The target is Galectin-related protein, from Boreoeutheria.

Target sequence: MAGSVADSDAVVKLDDGHLNNSLGSPVQADVYFPRLIVPFCGHIKGGMRPGKKVLVMGIVDLNPESFAISLTCGDSEDPPADVAIELKAVFTDRQLLRNSCISGERGEEQSAIPYFPFIPDQPFRVEILCEHPRFRVFVDGHQLFDFYHRIQTLSAIDTIKINGDLQITKLG

Starting nanobody (VHH) binder, numbered sequentially along the chain: QLQLVESGGGLVQAGGSLRLSCTASGSVLSMGWFRQGPGKEREFVAYIWIKEGTIYYADSVKGRFTISRDNAKNTLYLQMNSLKSEDTAVYYCAAKGDDDSGEMVWGKGTRVTVSS

Computed backbone of the complex, before any changes:
Amino acid sequence: MAGSVADSDAVVKLDDGHLNNSLGSPVQADVYFPRLIVPFCGHIKGGMRPGKKVLVMGIVDLNPESFAISLTCGDSEDPPADVAIELKAVFTDRQLLRNSCISGERGEEQSAIPYFPFIPDQPFRVEILCEHPRFRVFVDGHQLFDFYHRIQTLSAIDTIKINGDLQITKLG
Amino acid sequence: QLQLVESGGGLVQAGGSLRLSCTASGSVLSMGWFRQGPGKEREFVAYIWIKEGTIYYADSVKGRFTISRDNAKNTLYLQMNSLKSEDTAVYYCAAKGDDDSGEMVWGKGTRVTVSS
């Protein structure tokens, strides 16, 4: 069950999904993914590399507790795939947490942000830009933080997972 | 299309005050001020969630800058007191509109120059 994949200089291409999850071949009706179902798992064609950008647009649920967007090395559950970055929005205390999980071990969690950008029941736009030393993460067009690479083989980071209290409206 | 019009920038002596205004042409969910100093990247200054009224300030301006809003005029204000030379920047208004794009709309900016 795999989704669409990002291309080198453009929108993430996601494999079309099955009835329960959005997986399959690269998608071509580029402006409409009305059946992007959470939890979502998608493939990033060629993995991450400097200059590549992943776009997630969605709508926060009306009464959210949390949601997460993760970039991982494959989608294995046993053993669990390494997580290059998990971006977790927690609404009860308005935190935006970032961490890794490599060989089953979570790294040092980071939480500093200038403001919490996610509003219940409202649309958002998340962009994850891969640069040589770090990810730069933008919400609604403004960079909120960066995250220095903990997995150095960037091309191995080839999976996006999205779960929690949101609806996905566009992936690119 | 949501448009933002800033005003109030100018030249001011260190220790002085200035008030910036930003009027939005349509419905907004949030508004804020950002700035870009010479040779620097654009940085956060202040931000408000309109419906909840929650306000955020950058640490560098807390206690000196105050954000406020006139809902009837759809206008966001930034009162800047005790200005310092490092406050010299182009100040941009930004707003998140009531649509499904999820992207902030930016004004053209207003220049603030603080001289010593």

Every structure and outcome described here is computed rather than measured, so all statements about binding are predictions.

## Candidate 1: Y56E

What happens when binder Y56, at the edge of CDR2, becomes glutamate?

Result: Y56E is disfavored by the calculation. In the starting design, Y56 rests against target Y115, whereas the glutamate variant cannot be placed on the target with confidence. A charged carboxylate is probably a poor substitute for a ring lying against another aromatic side chain. The starting design remains the template, the best design so far and the one on which the next change is made.

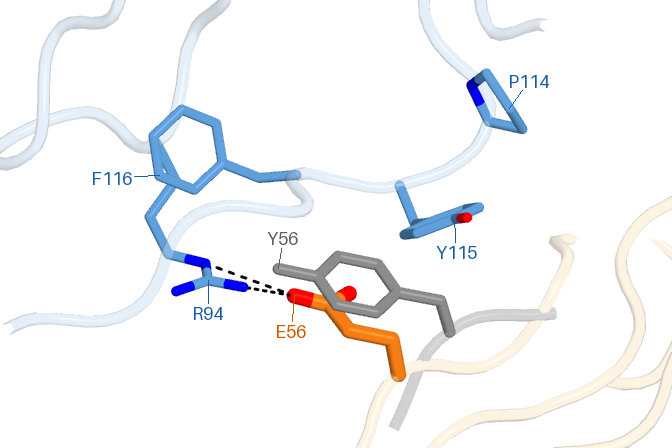
Y56E is shown with the old side chain in gray, the new one in orange, and target R94, P114, Y115 and F116 in blue. Throughout, dashed lines are the polar contacts of just the one model drawn; some don't hold up in repeat predictions, and the text doesn't count them.

## Candidate 2: M104D

How does aspartate fare in place of M104 in the binder's CDR3?

Result: M104D is expected to reduce affinity. M104 lies against target D140, and their backbones share a hydrogen bond. With aspartate, no reliable binding mode emerges. The likely costs are lost side-chain packing and a negative charge brought next to another.

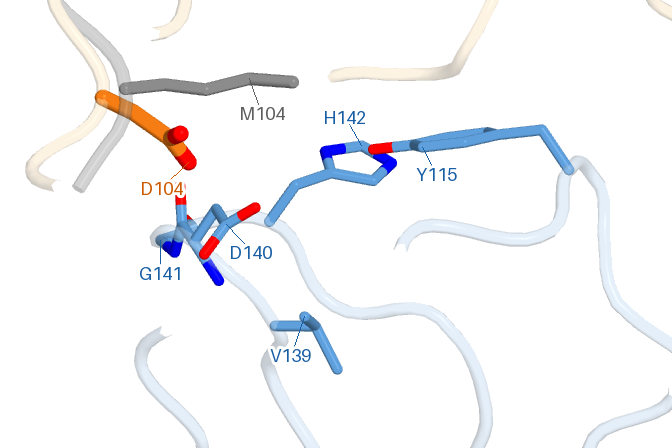
M104D is overlaid on the earlier design's pose, with target Y115, D140 and H142.

## Candidate 3: T54E

Binder T54 sits in CDR2, near target R94. What does glutamate do here?

Result: The predicted effect of T54E is negative. Threonine hydrogen-bonds to target R94, and replacing it leaves the binder's placement uncertain. Although glutamate could pair with arginine in principle, its longer side chain may not suit the spacing.

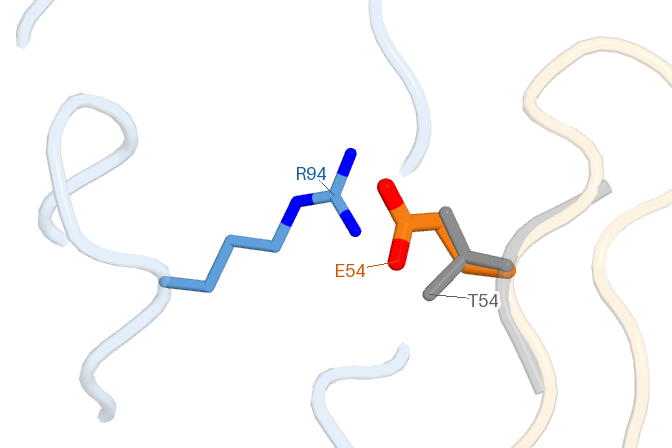
T54E is superimposed on the earlier design's pose beside target R94.

## Candidate 4: D99S

What follows from exchanging the binder's CDR3 residue D99 for serine?

Result: D99S leaves the modelled interaction about the same. Both residues only graze target P123, which suggests that the charge matters little to the interface. The template keeps D99.

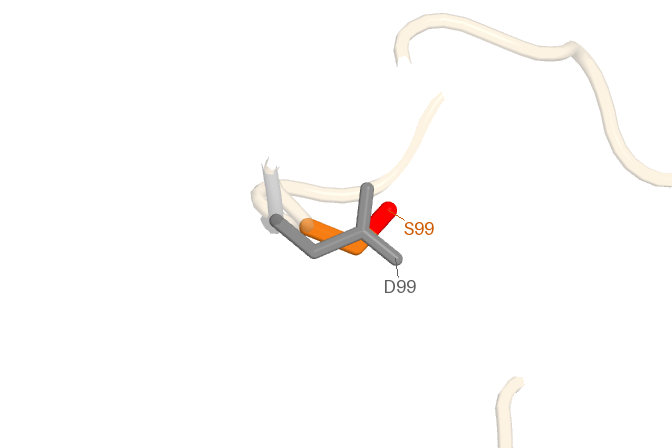
D99S is shown with no target residue near enough to be drawn.

## Candidate 5: L29D

Suppose L29, in the binder's CDR1, becomes aspartate. How does the prediction respond?

Result: The modelled interaction gets weaker with L29D. Leucine sits against target Q122, while the aspartate variant yields no trustworthy complex. Aspartate offers less nonpolar surface and is costly to shield from water, which may explain the outcome.

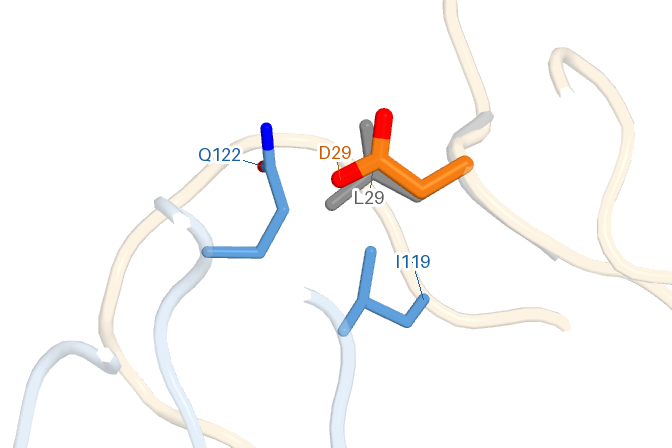
L29D is laid onto the earlier design's pose near target I119 and Q122.

## Candidate 6: M104G

What if glycine removes the side chain of binder M104 altogether?

Result: M104G is computed to be unfavorable. Methionine provides packing and a backbone hydrogen bond at target D140, and the glycine variant has no well-defined position on the target. Since glycine adds no charge, repulsion alone cannot account for both this result and M104D. The methionine side chain probably contributes directly or helps hold the backbone in place.

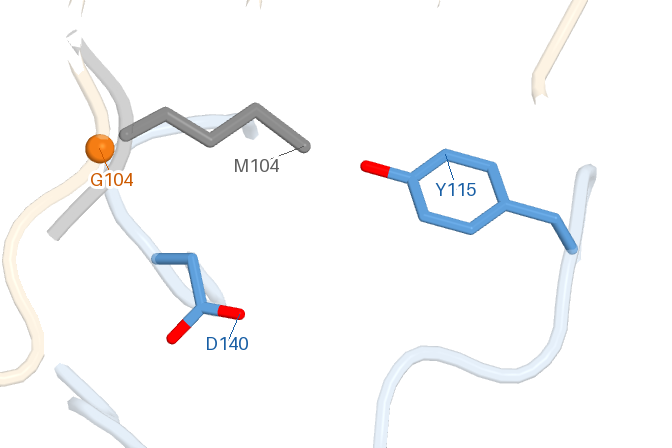
M104G is overlaid on the earlier design's pose with target Y115 and D140.

## Candidate 7: Y56M

How does methionine, nonpolar and flexible, compare with tyrosine at binder position 56?

Result: The calculation disfavors Y56M. The template's contact between Y56 and target Y115 gives way to an uncertain complex. Nonpolar character alone seems insufficient, so the flat shape of tyrosine may be what matters.

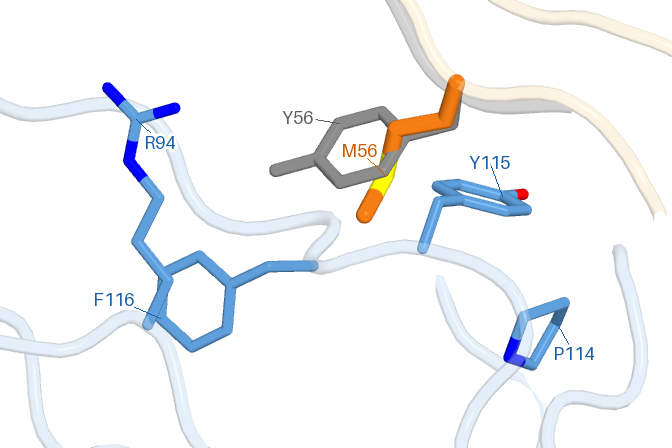
Y56M is placed on the earlier design's pose among target R94, P114, Y115 and F116.

## Candidate 8: D98T

What is the effect of threonine in place of D98 in the binder's CDR3?

Result: D98T is expected to enhance affinity. Neither residue makes a persistent contact with the target, so the contacts do not explain the gain. An indirect effect on the loop's shape or charge is possible. D98T becomes part of the template.

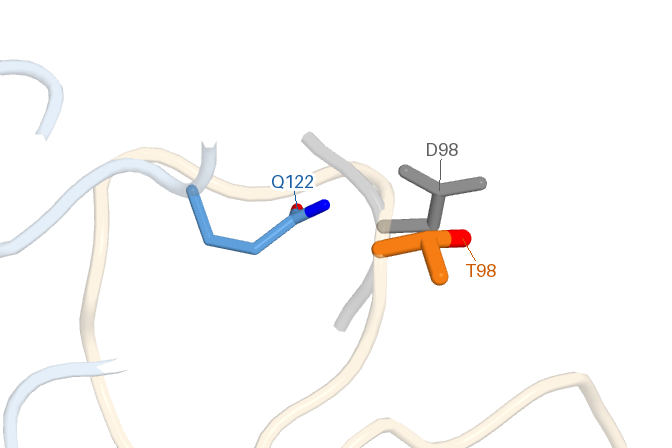
D98T is shown with target Q122.

## Candidate 9: G102H

Binder G102, also in CDR3, has no side chain. What happens when it becomes histidine?

Result: G102H has a negative predicted effect. In the template, glycine lightly brushes target P123, F124, R125 and D140. With histidine, the calculation settles on no convincing arrangement, perhaps because the ring is too large for a position so close to the target strand.

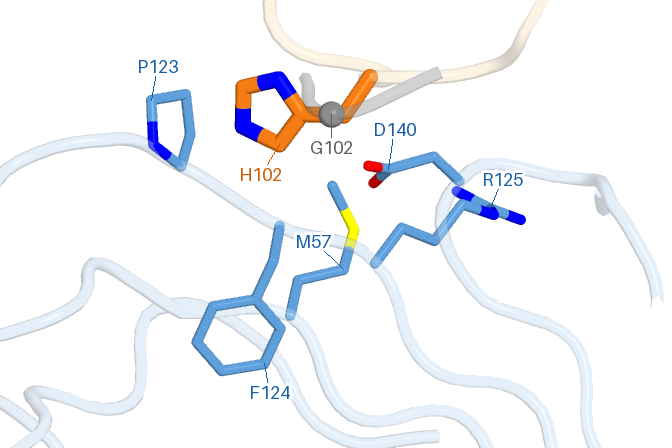
G102H is shown among target M57, P123, F124, R125 and D140.

## Candidate 10: E52D

What comes of shortening E52, in the binder's CDR2, to aspartate?

Result: E52D is strongly favored by the calculation. E52 forms a salt bridge with target R94 in the starting model, but makes only marginal contact in the current template. D52 does form the bridge. As the charge is unchanged, geometry is the likely cause, with the shorter, less flexible side chain holding its carboxylate in a better position. The template now carries E52D and D98T.

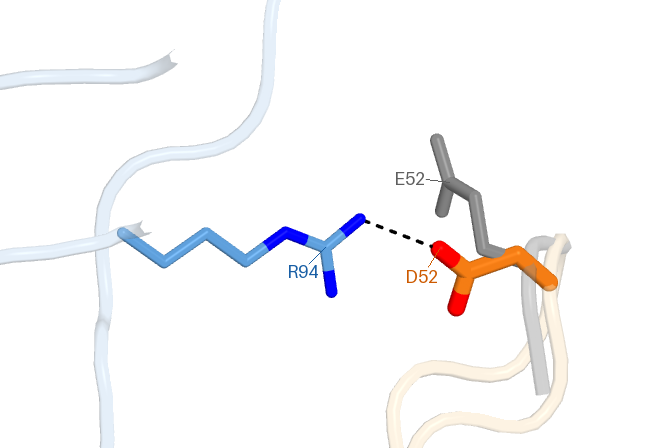
E52D is shown next to target R94.

## Candidate 11: E103P

How does the design respond to proline in place of E103 in the binder's CDR3?

Result: E103P weakens the modelled interaction. Glutamate lies along target R125 and forms a salt bridge with it, whereas proline only skims target R125, D140 and G141. Losing the charge pair and its packing is the simplest explanation, though proline may also constrain the loop.

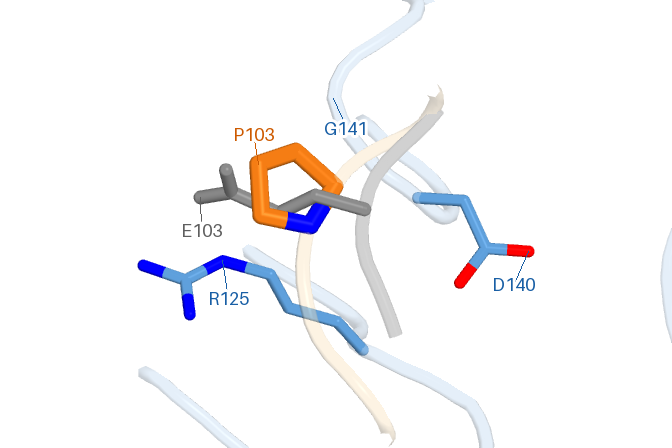
E103P is shown with target R125, D140 and G141.

## Candidate 12: Y47F

Binder Y47 lies on the strand leading into CDR2. What if it becomes phenylalanine?

Result: Y47F is expected to reduce affinity. Both rings rest against target Y115, so the contacts offer no clear reason. The hydroxyl is the only chemical difference and presumably has a role, possibly within the binder itself.

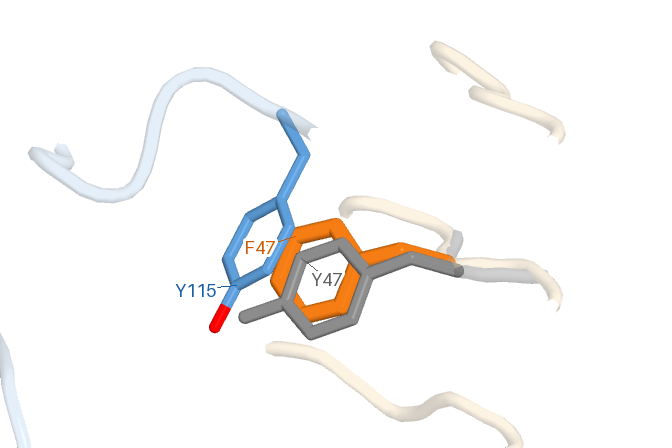
Y47F is shown beside target Y115.

## Candidate 13: Y56D

On the present template, what does aspartate do in place of binder Y56?

Result: Y56D is computed to be highly unfavorable. The ring that meets target Y115 is removed, and no dependable complex is predicted. Glutamate, methionine and aspartate all fall short of tyrosine, consistent with a need for its broad aromatic face. Aspartate, both short and charged, has little in common with it.

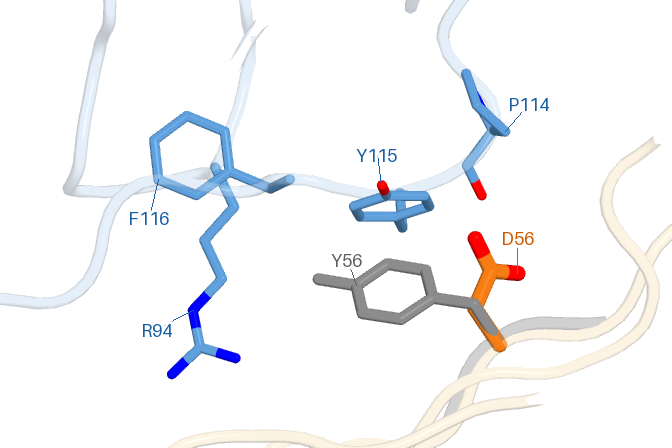
Y56D is superimposed on the earlier design's pose with target R94, P114, Y115 and F116.

## Candidate 14: K96S

What happens when K96, near the start of the binder's CDR3, becomes serine?

Result: The modelled interaction gets much weaker with K96S. Lysine hydrogen-bonds to the backbone of target P123, and it both leans on target D140 and forms a salt bridge with it. The serine variant cannot be positioned reliably. Serine is uncharged and probably too short to reach these partners.

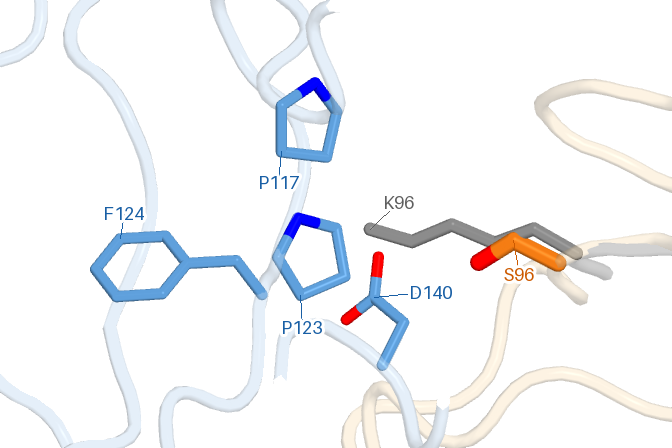
K96S is shown among target P117, P123, F124 and D140.

## Candidate 15: L29I

How does binder L29 compare with its isomer, isoleucine?

Result: The predicted effect of L29I is roughly neutral. Either side chain nestles against target I119 and Q122. Elsewhere, binder T54 gains packing with target R94, and binder Y56 with target F116, without a clear net benefit. Together with L29D, this suggests that nonpolar character matters more here than branching. The template keeps L29.

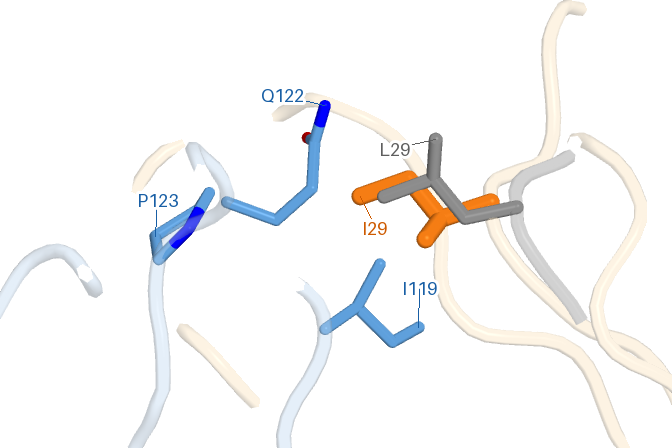
L29I is shown with target I119, Q122 and P123.

## Candidate 16: K96I

What is the outcome when binder K96 is exchanged for nonpolar isoleucine?

Result: K96I is expected to reduce affinity sharply. Isoleucine can supply neither the salt bridge to target D140 nor the hydrogen bond to the backbone of target P123, and the binding mode becomes uncertain. Since small polar and bulky nonpolar replacements both fare poorly, lysine's reach and positive tip appear to be the important features.

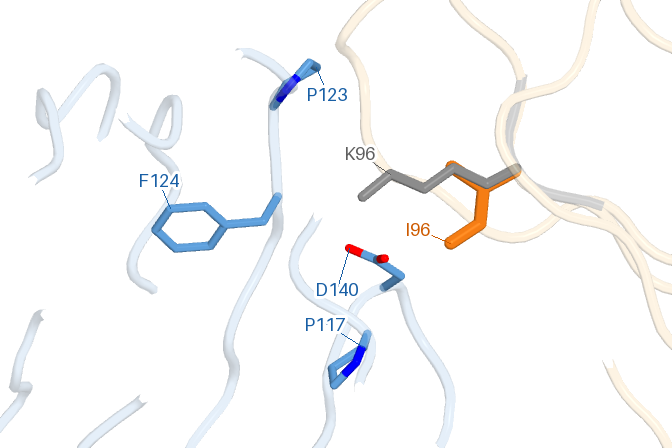
K96I is laid onto the earlier design's pose near target P117, P123, F124 and D140.

## Candidate 17: G102A

What follows when binder G102 gains a methyl group and becomes alanine?

Result: G102A is computed to be favorable. In this template glycine makes only glancing contact with target F124, R125 and D140, while alanine fits against target P123, F124 and R125. Binder S101 also gains a hydrogen bond from its backbone to target R125, and binder W106 comes to rest on target H142. A methyl group seems to fill a space too small for histidine. G102A joins the template.

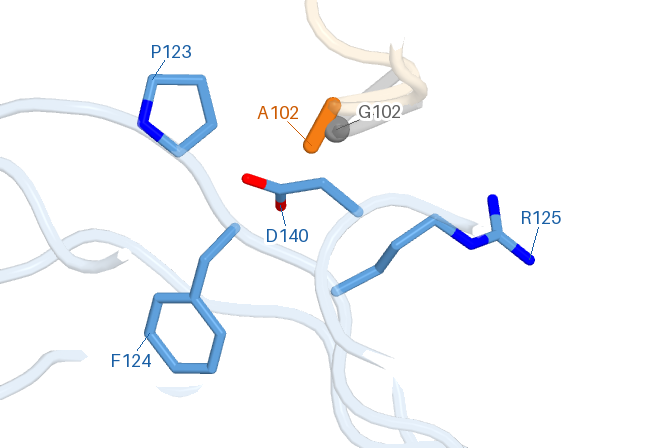
G102A is shown with target P123, F124, R125 and D140.

## What the predictions favor

The best design combines E52D, D98T and G102A. The calculation favors it strongly over the starting design and predicts its interface with confidence.

Final sequence: QLQLVESGGGLVQAGGSLRLSCTASGSVLSMGWFRQGPGKEREFVAYIWIKDGTIYYADSVKGRFTISRDNAKNTLYLQMNSLKSEDTAVYYCAAKGTDDSAEMVWGKGTRVTVSS

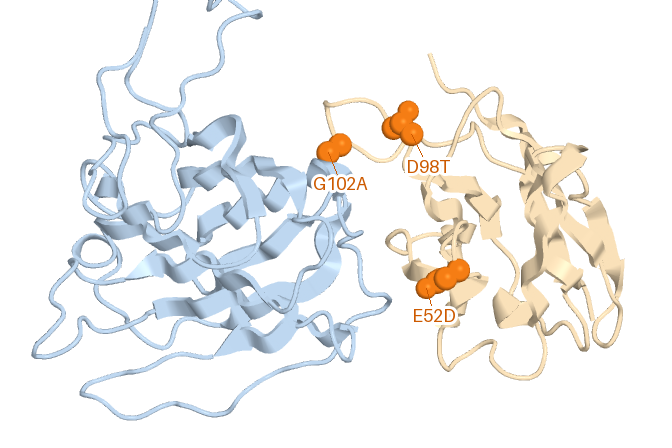
The whole final complex is shown with the target in pale blue, the binder in pale orange, and the side chains that differ from the start as orange spheres.

Against the target loop from P114 to P120, the predictions favor an aromatic surface. Binder F34, F44, Y47 and Y56 gather around target Y115, and tyrosine is preferred at 47 and 56 over every replacement tried. Binder W49 lies against target R94, F116, F118, I119 and P120 and hydrogen-bonds to the F116 backbone, while binder F34 and W106 meet target H142. Binder F34, F44, W49 and W106 are never varied, so their importance is inferred from contacts alone. At binder position 29, either leucine or isoleucine suits target I119 and Q122.

Around this surface, the predictions favor complementary charges with suitable reach. Target R94 is best served by aspartate at binder position 52 and threonine at 54. Target D140 pairs with lysine at binder position 96, and target R125 with glutamate at 103. Elsewhere in the binder's CDR3, the preferred residues are a small alanine at 102, methionine at 104, where the backbone bonds to target D140, and threonine at 98, for reasons the contacts do not reveal.

The calculation argues most strongly against replacing binder K96 with serine or isoleucine, or Y56 with aspartate. It also disfavors the acidic replacements tried at binder positions 29, 54 and 104, a bulky histidine at 102, proline at 103 and glycine at 104.